# Mutations in a minibinder against an FAD-dependent oxidoreductase

The starting design is a 63-residue minibinder that lays three strands and a loop against an FAD-dependent oxidoreductase from Parasphingorhabdus sp., possibly a single domain of that enzyme. All structures and binding effects described here are predicted, not measured.

Target sequence: MNAPVIMDDKQDNASRQARERLVVIGNGMAGCRAVEEILSRDASRYAITIFGAEPRVNYDRIMLSPVLAGDKSFEEIIINDQGWYDDNGIELVSGDAIIAIKREAMEVVSASGRVTPYDRLLIATGSDPF

Starting design: QDEYFVFTTPLTVKDDDDDDKERTYTATNGFREDEDGRDELFTIVTDEDGNEVDYDFTLAFNR

In silico complex, binder last:
């Protein structure tokens, strides 16, 4: 008897997502450095979503002044390019800041009204001094 | 081997009682070993007095 191909319903998506959902609030140097540390410890541990208020990938904020002065391009100060997010399976939601943290429901609310549930939360929204 | 990657970040939040007031909370993020020796991510939010915040809150636009 051939094993039947079970016609899966909507449950397949939930079954394939065995990893805990990690929401990272902050796509700056602190948030991305923390994600790098997480990945170096166990790259398969979490399903990672990063929210950033700026519509950009992570860059070296200290080097922004030379860019504004015209001495460097923005591309020269990028720390984590889009390929880094893609290669590590990270969902980047840029340009849509988190405005509320619902601790009881375990979800975050973005400025656009997106509601994202989490199992773990990493909060890196502060300034990144160099 | 008690040394873990730990960092804190300030959070500017809206005051529950006065929408025009802001408060500063602190988020502490890090790793600790569980009973099996595996790293486990933790995050703790504390208010200005050092009390743990386990309720909902709204962020202000500060970074």
């Amino acid at each position: 008897m051939n094993a039947p191909v079970i016609m899966d319903d909507k449950q397949d998506n939930a079954s394939r997502q065995a990893r805990e959902r990690l929401v990272v609030i902050g796509n700056g140097m602190a948030g991305c450095r923390a994600v790098e540390e997480i990945l170096s410890r166990d790259a398969s541990r979490y399903a990672i979503t990063i929210f950033g208020a700026e519509p950009r990938v992570n860059y070296d904020r200290i080097m922004l002044s030379p860019v504004l002065a015209g001495d460097k391009s923005f591309e020269e100060i990028i720390i984590n390019d889009q390929g880094w997010y893609d290669d590590n399976g990270i969902e980047l939601v840029s340009g849509d800041a988190i405005i509320a943290i619902k601790r009881e429901a375990m979800e975050v609310v973005s400025a656009s009204g997106r509601v994202t549930p989490y199992d773990r939360l990493l909060i890196a929204t502060g300034s990144d001094p160099f | 081997q008690d040394e873990y990657f730990v960092f804190t970040t300030p959070l500017t939040v809206k005051d529950d009682d006065d929408d025009d007031k802001e408060r500063t909370y602190t988020a502490t993020n890090g790793f600790r070993e569980d009973e099996d020796g595996r790293d486990e991510l933790f995050t703790i939010v504390t208010d200005e007095d050092g009390n743990e915040v386990d309720y909902d809150f709204t962020l202000a636009f500060n970074r």

On the binder's strands, Phe5, Phe7 and Phe31 cover a target helix around Ala34 and Glu37, while Thr9, Leu11, Ala27 and Thr43 gather around target Ile123. Binder Leu41 rests on target Leu22, Tyr46 and Leu122. In the binder's loop, Phe57 and Leu59 form backbone hydrogen bonds with target Ile101 and Ile99.

Each candidate is made from the best design so far and compared with it. All mutations are in the binder.

## Tyrosine in place of Phe7, proline in place of Ala60

Predicted affinity is essentially unchanged, so the starting design stays. Tyr7 keeps target Ala124 and trades Ala34 for Ala30, with no hydrogen bond from its hydroxyl. Position 60 has no stable target contact either way.

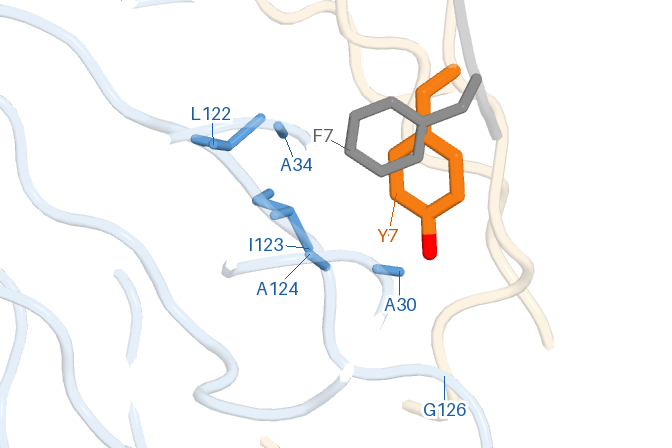
Tyrosine in place of Phe7 near target Ala30, Ala34 and Ala124, with the old side chain gray, the new one orange and target residues blue. Each close-up shows one of several predicted models, with close polar atoms joined by dashes; some don't hold up in repeat predictions, and the text doesn't count them.

## Tyrosine in place of Thr58, tryptophan in place of Arg63

This candidate scores far below the starting design and is dropped. Thr58 only grazes target Ile99 and Ala100, and Arg63 only grazes target Ala53. The candidate has no reliable pose, so contacts cannot explain the loss.

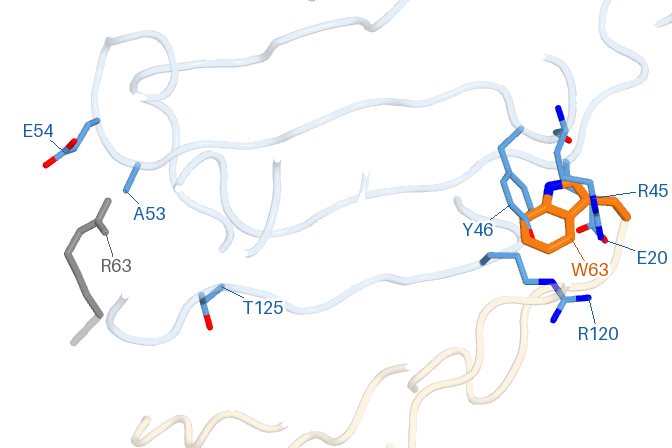
Tryptophan in place of Arg63, overlaid on the earlier pose with target Ala53 and Glu54.

## Glutamine in place of Leu11, tyrosine in place of Thr58

The modelled interaction gets much weaker, and the pair is discarded. Leu11 lies against target Ile123, which polar glutamine may suit poorly. With no dependable pose and two mutations, the cause remains uncertain.

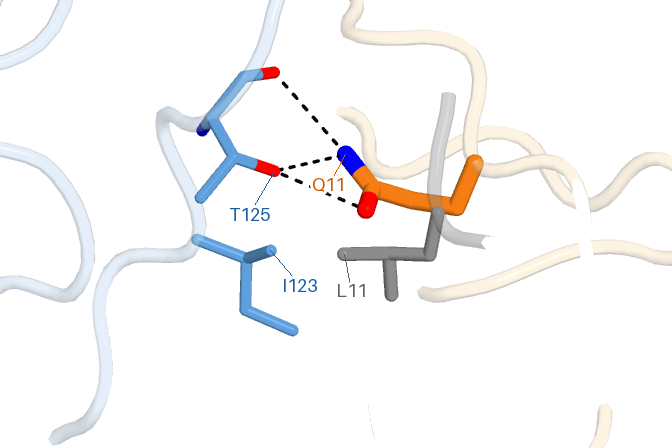
Glutamine in place of Leu11, with target Ile123 and Thr125.

## Lysine in place of Val53, tryptophan in place of Tyr55

Predicted affinity decreases, and neither mutation is kept. Trp55 leans on target Arg103, which tyrosine hardly reaches, but position 53 loses its backbone hydrogen bond to that residue. The binder shifts, also breaking hydrogen bonds from Leu41 to target Tyr46 and from Thr43 to target Leu121. The added packing apparently cannot compensate.

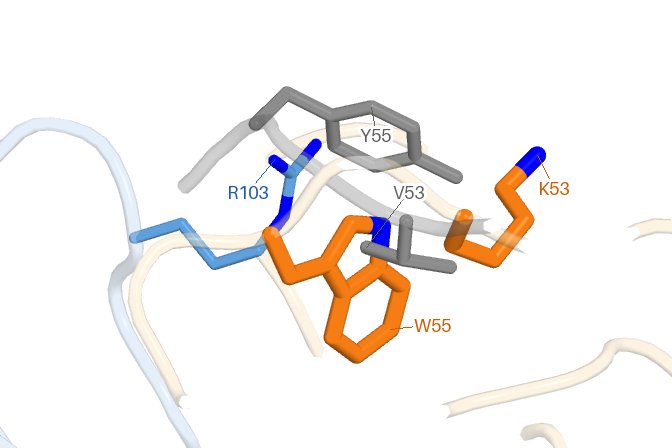
Tryptophan in place of Tyr55 and lysine in place of Val53 near target Arg103, with the old binder overlaid on the new pose.

## Tryptophan in place of Phe5, tyrosine in place of Thr58

The predicted effect is positive, making this the best design so far. Trp5 covers target Ala34 and Glu37 as phenylalanine does, with a larger ring. Tyr58 reaches further than threonine, resting on target Ala100 and hydrogen bonding to Lys102. Either mutation could supply the gain. Since Tyr58 is tolerated here, its earlier partners, Trp63 and Gln11, become the likelier causes of those losses.

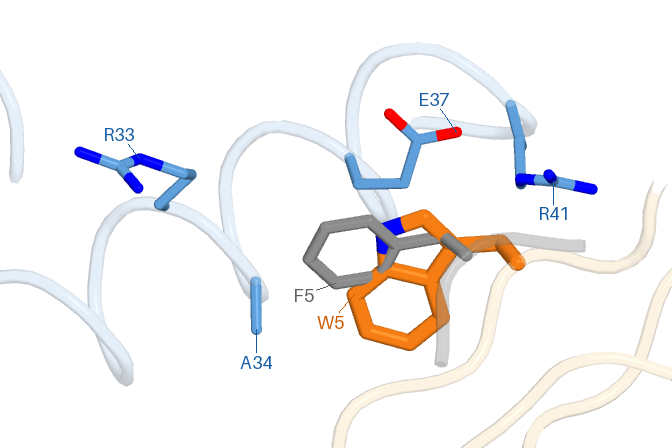
Tryptophan in place of Phe5, with target Arg33, Ala34, Glu37 and Arg41.

## Alanine in place of Leu11, threonine in place of Asp39

These mutations are expected to reduce affinity sharply and are left behind. Ala11 is too short to reach target Ile123. Thr39 touches target Arg41 and gains a backbone hydrogen bond to Arg45, but cannot make aspartate's salt bridge with Arg41. Both replacements of Leu11 accompany large losses, suggesting a need for hydrophobic bulk, though neither is tested alone.

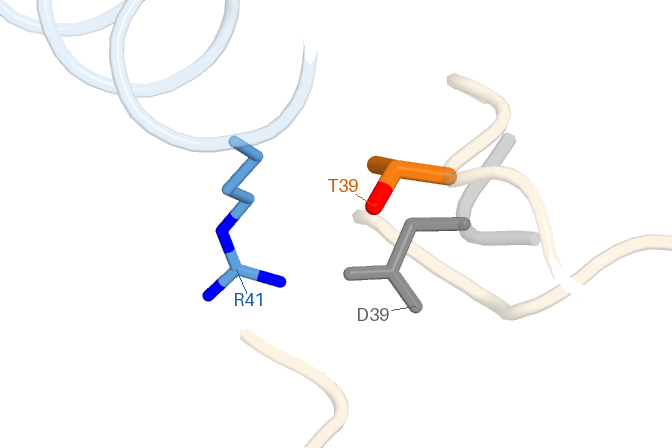
Threonine in place of Asp39, beside target Arg41.

## Serine in place of Thr9, asparagine in place of Arg38

Predicted affinity falls steeply and the binder adopts a different pose, so the candidate is set aside. Ser9 retains threonine's contact with target Ile123 and its hydrogen bond to the Thr125 backbone. Asn38 loses arginine's salt bridge with target Asp42, which may outweigh relief from the like charge of target Arg45.

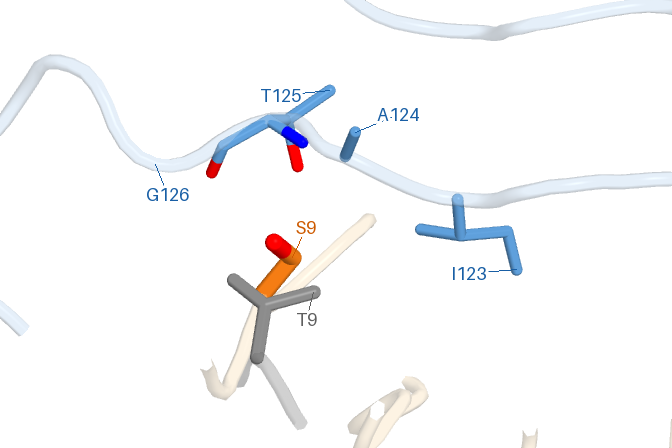
Serine in place of Thr9, with target Ile123 through Gly126.

## Tyrosine in place of Arg38, valine in place of Glu40

The modelled interaction gets weaker, and the best design so far stands. Arg38 pairs with target Asp42 and Glu40 with target Arg120, whereas neither neutral replacement holds a contact. Binder Leu41 also lets go of target Tyr46. The lost salt bridges may have helped position this strand.

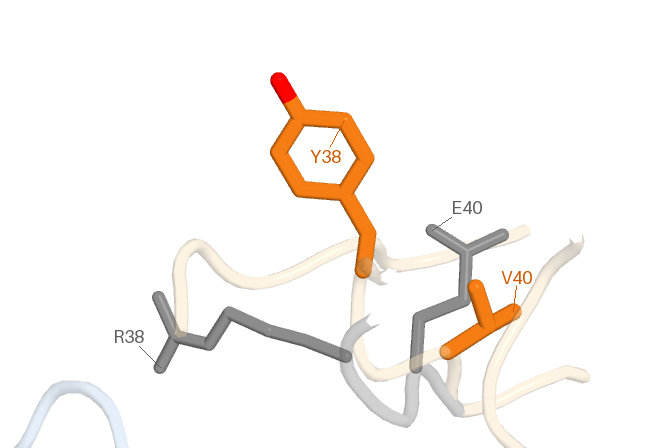
Valine in place of Glu40 and tyrosine in place of Arg38, with the old binder overlaid on the new pose.

## Phenylalanine in place of Thr9, serine in place of Thr43

The predicted effect is negative, so both threonines stay. Phe9 reaches target Ala30 and Ala124 but gives up Ile123 and the hydrogen bond to the Thr125 backbone. Ser43 still bonds to the target Leu121 backbone but, lacking a methyl group, leaves Ile123. Reduced cover of that isoleucine is a plausible cost.

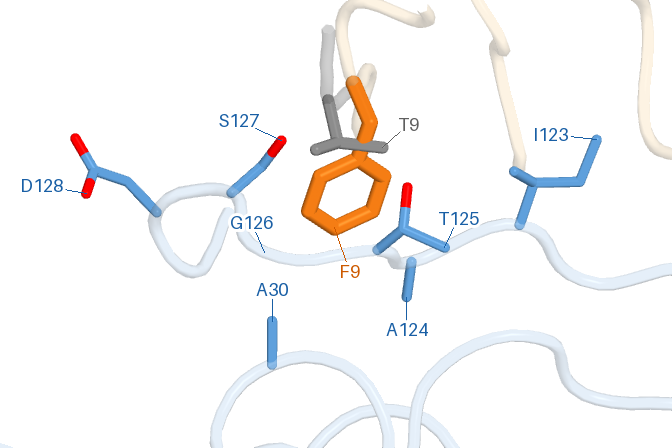
Phenylalanine in place of Thr9, with target Ala30 and Ile123 through Asp128.

## Proline in place of Trp5, serine in place of Asp56

The candidate scores far below the best design so far and is dropped. It sits differently, with neither new residue holding the target. Lost are Trp5's packing on target Ala34 and Glu37, and Asp56's contact with target Lys102 and hydrogen bonds to the Arg103 and Glu104 backbone. Proline may also disrupt the binder's first strand.

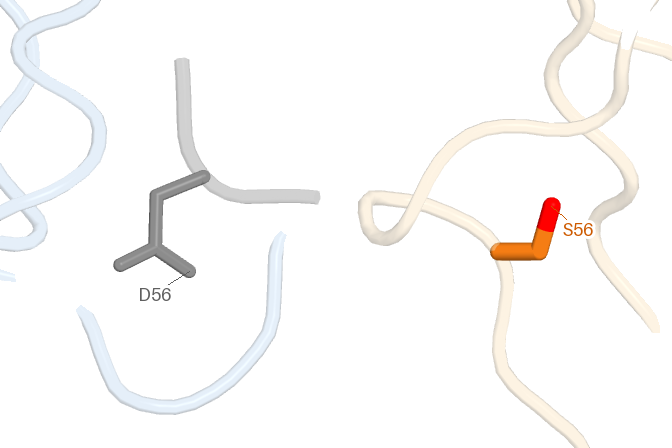
Serine in place of Asp56, with the old binder overlaid on the new pose.

## Proline in place of Ala60

The predicted effect is neutral, and alanine stays. Neither residue engages the target. Binder Phe61 gains packing on target Ile99 and Ala111, while binder Thr9 loses its hydrogen bond, perhaps an even trade.

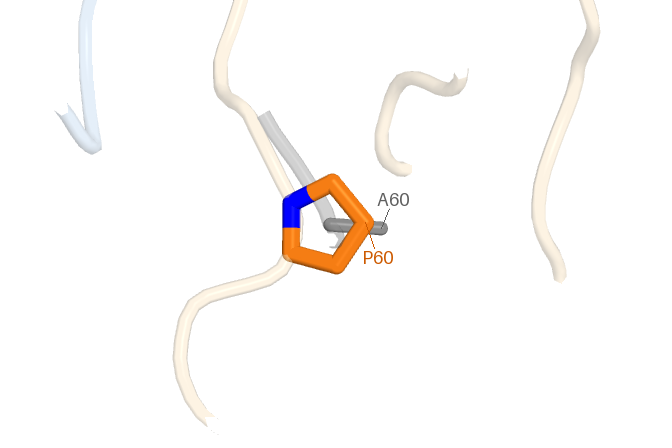
Proline in place of Ala60, with no target residue near enough to draw.

## Isoleucine in place of Tyr58, aspartate in place of Asn62

Predicted affinity decreases, and the pair is not kept. Ile58 merely brushes target Ile99 and Ala100 and cannot reproduce tyrosine's hydrogen bond to Lys102. Position 62 makes no lasting contact before or after, so losing Tyr58 is the likelier cause.

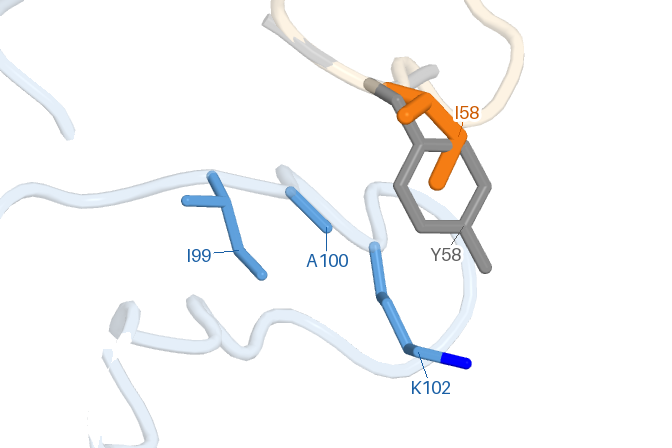
Isoleucine in place of Tyr58, with target Ile99, Ala100 and Lys102.

## Aspartate in place of Phe31, isoleucine in place of Phe57

The modelled interaction gets stronger, and both mutations enter the best design so far. Asp31 gives up most of phenylalanine's contact with target Glu37, Ile38 and Arg41. Ile57 keeps the backbone pairing with target Ile101 but loses the packing on Ile101 and Arg103.

The gain may arise in the binder's first strand, where Tyr4 now meets target Arg41, Trp5 meets Ile38 and Phe7 meets Phe130. Removing the ring at position 31 could make room for this, but neither mutation is tested alone.

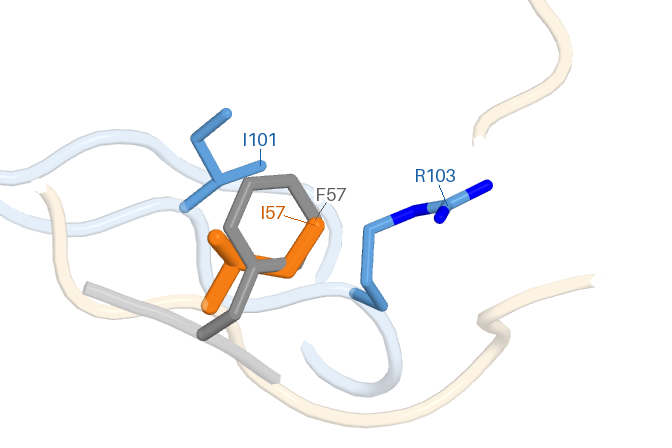
Isoleucine in place of Phe57, with target Ile101 and Arg103.

## Leucine in place of Ala27, asparagine in place of Asp56

A large drop in predicted affinity rules this pair out, and no trustworthy pose emerges. Ala27 sits against target Ile123, where leucine may be too bulky. Asp56 lies on target Lys102 and bonds to the Arg103 backbone. Like serine earlier, asparagine removes a charge that probably suits this basic patch.

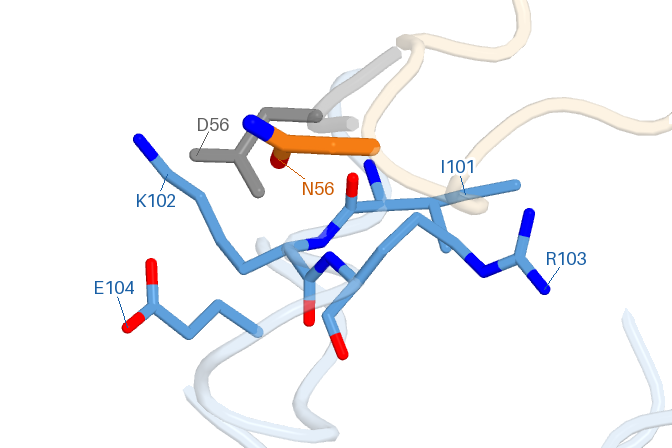
Asparagine in place of Asp56, overlaid on the earlier pose with target Ile101 through Glu104.

## Tyrosine in place of Asn29, tyrosine in place of Leu41

The predicted effect is strongly negative, so neither is retained. Asn29 hydrogen bonds to the target Ile123 backbone, and Leu41 fits among target Leu22, Ile38 and Tyr46. Large rings may crowd these sites, although the pose is too uncertain to show it.

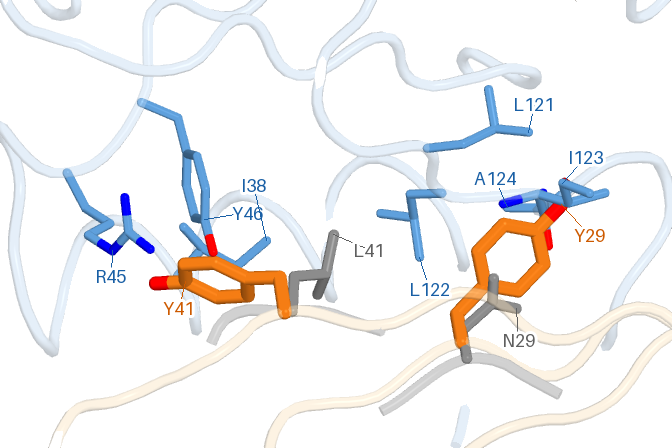
Tyrosines in place of Leu41 and Asn29, overlaid on the earlier pose with target Ile38, Tyr46, Leu122 and Ile123.

## Glutamate in place of Tyr4

This single mutation is expected to reduce affinity greatly, so tyrosine stays. Tyr4 lies against target Arg41, which Glu4 scarcely reaches despite its opposite charge. Binder Asp31 gains a salt bridge with that arginine, but binder Asp39 loses its contacts with target Arg41 and Arg45. Aromatic packing seems more valuable here than added charge.

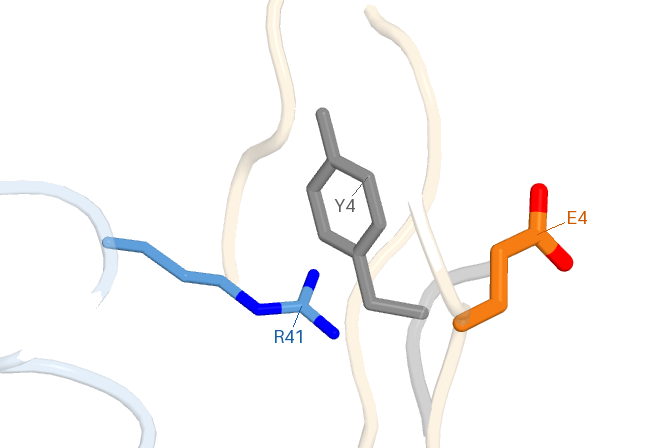
Glutamate in place of Tyr4, beside target Arg41.

## Tyrosine in place of Phe7

Predicted affinity increases, and the mutation is carried forward. Tyr7 keeps target Ala124 and Phe130, exchanges Ala34 and Leu122 for Ala30, Asp128 and Pro129, and hydrogen bonds to the Asp128 backbone. Binder Glu40 also regains its salt bridge with target Arg120.

In the starting design, alongside Pro60, the same tyrosine forms no such hydrogen bond and brings no gain. The intervening mutations probably bring its hydroxyl within reach of a partner.

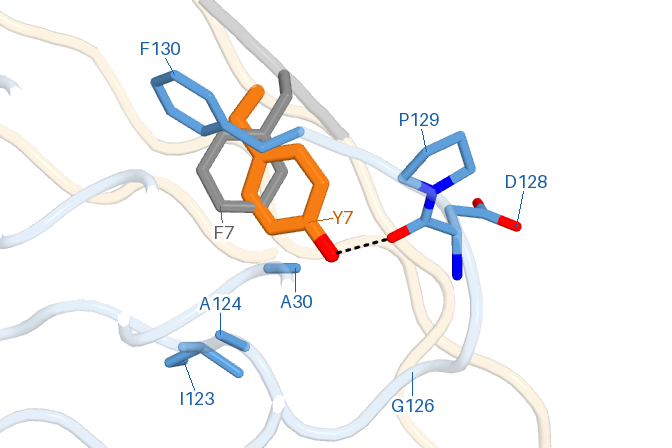
Tyrosine in place of Phe7, with target Ala30, Ala124, Asp128, Pro129 and Phe130.

## Arginine in place of Glu40, isoleucine in place of Val45

The candidate scores about level with the best design so far and is not adopted. Arg40 touches target Arg120 but replaces a salt bridge with like charges. Ile45 packs against target Arg103 and Ile123, which valine only skims. The effects may cancel.

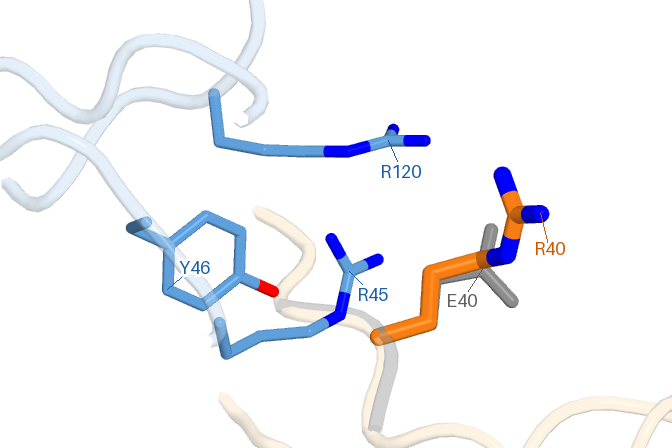
Arginine in place of Glu40, with target Arg45, Tyr46 and Arg120.

## The resulting design

The best design overall carries Trp5, Tyr7, Asp31, Ile57 and Tyr58. It scores far above the starting design, with a confidently predicted interface.

Final sequence: QDEYWVYTTPLTVKDDDDDDKERTYTATNGDREDEDGRDELFTIVTDEDGNEVDYDIYLAFNR

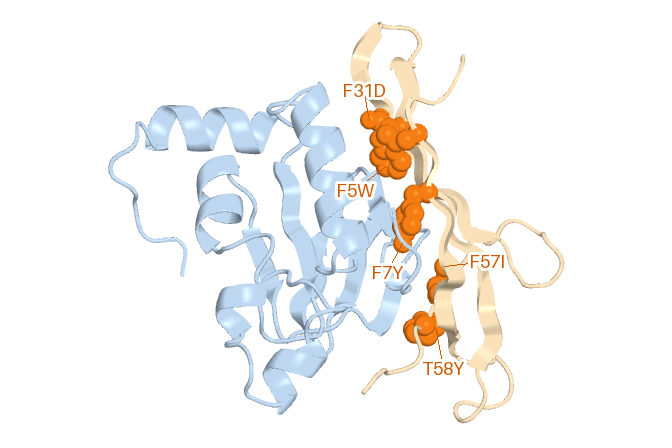
The final complex, with the target pale blue, the binder pale orange and the mutated side chains as orange spheres.

## What this target wants from a binder

The predictions favor aromatic residues on the binder's first strand: Tyr4 against target Arg41, Trp5 against Ile38 and Phe130, and Tyr7 bonded to the Asp128 backbone. Positions 4 and 7 have the clearest evidence, from single mutations.

Around target Ile123, they favor hydrophobic Leu11, small Ala27, and the hydrogen-bonding side chains of Asn29 and Thr43. Binder Leu41 suits the hydrophobic patch at target Leu22, Ile38 and Tyr46. In the binder's loop, they favor backbone pairing through Ile57 and Leu59, with acidic Asp56 and Tyr58 engaging target Lys102.

Changes to avoid include glutamate at binder position 4, proline at 5, small or polar residues at 11, extra bulk at 27, 29 or 41, and loss of charge at 38 or 56. Most of these warnings come from paired mutations, so the individual costs remain uncertain.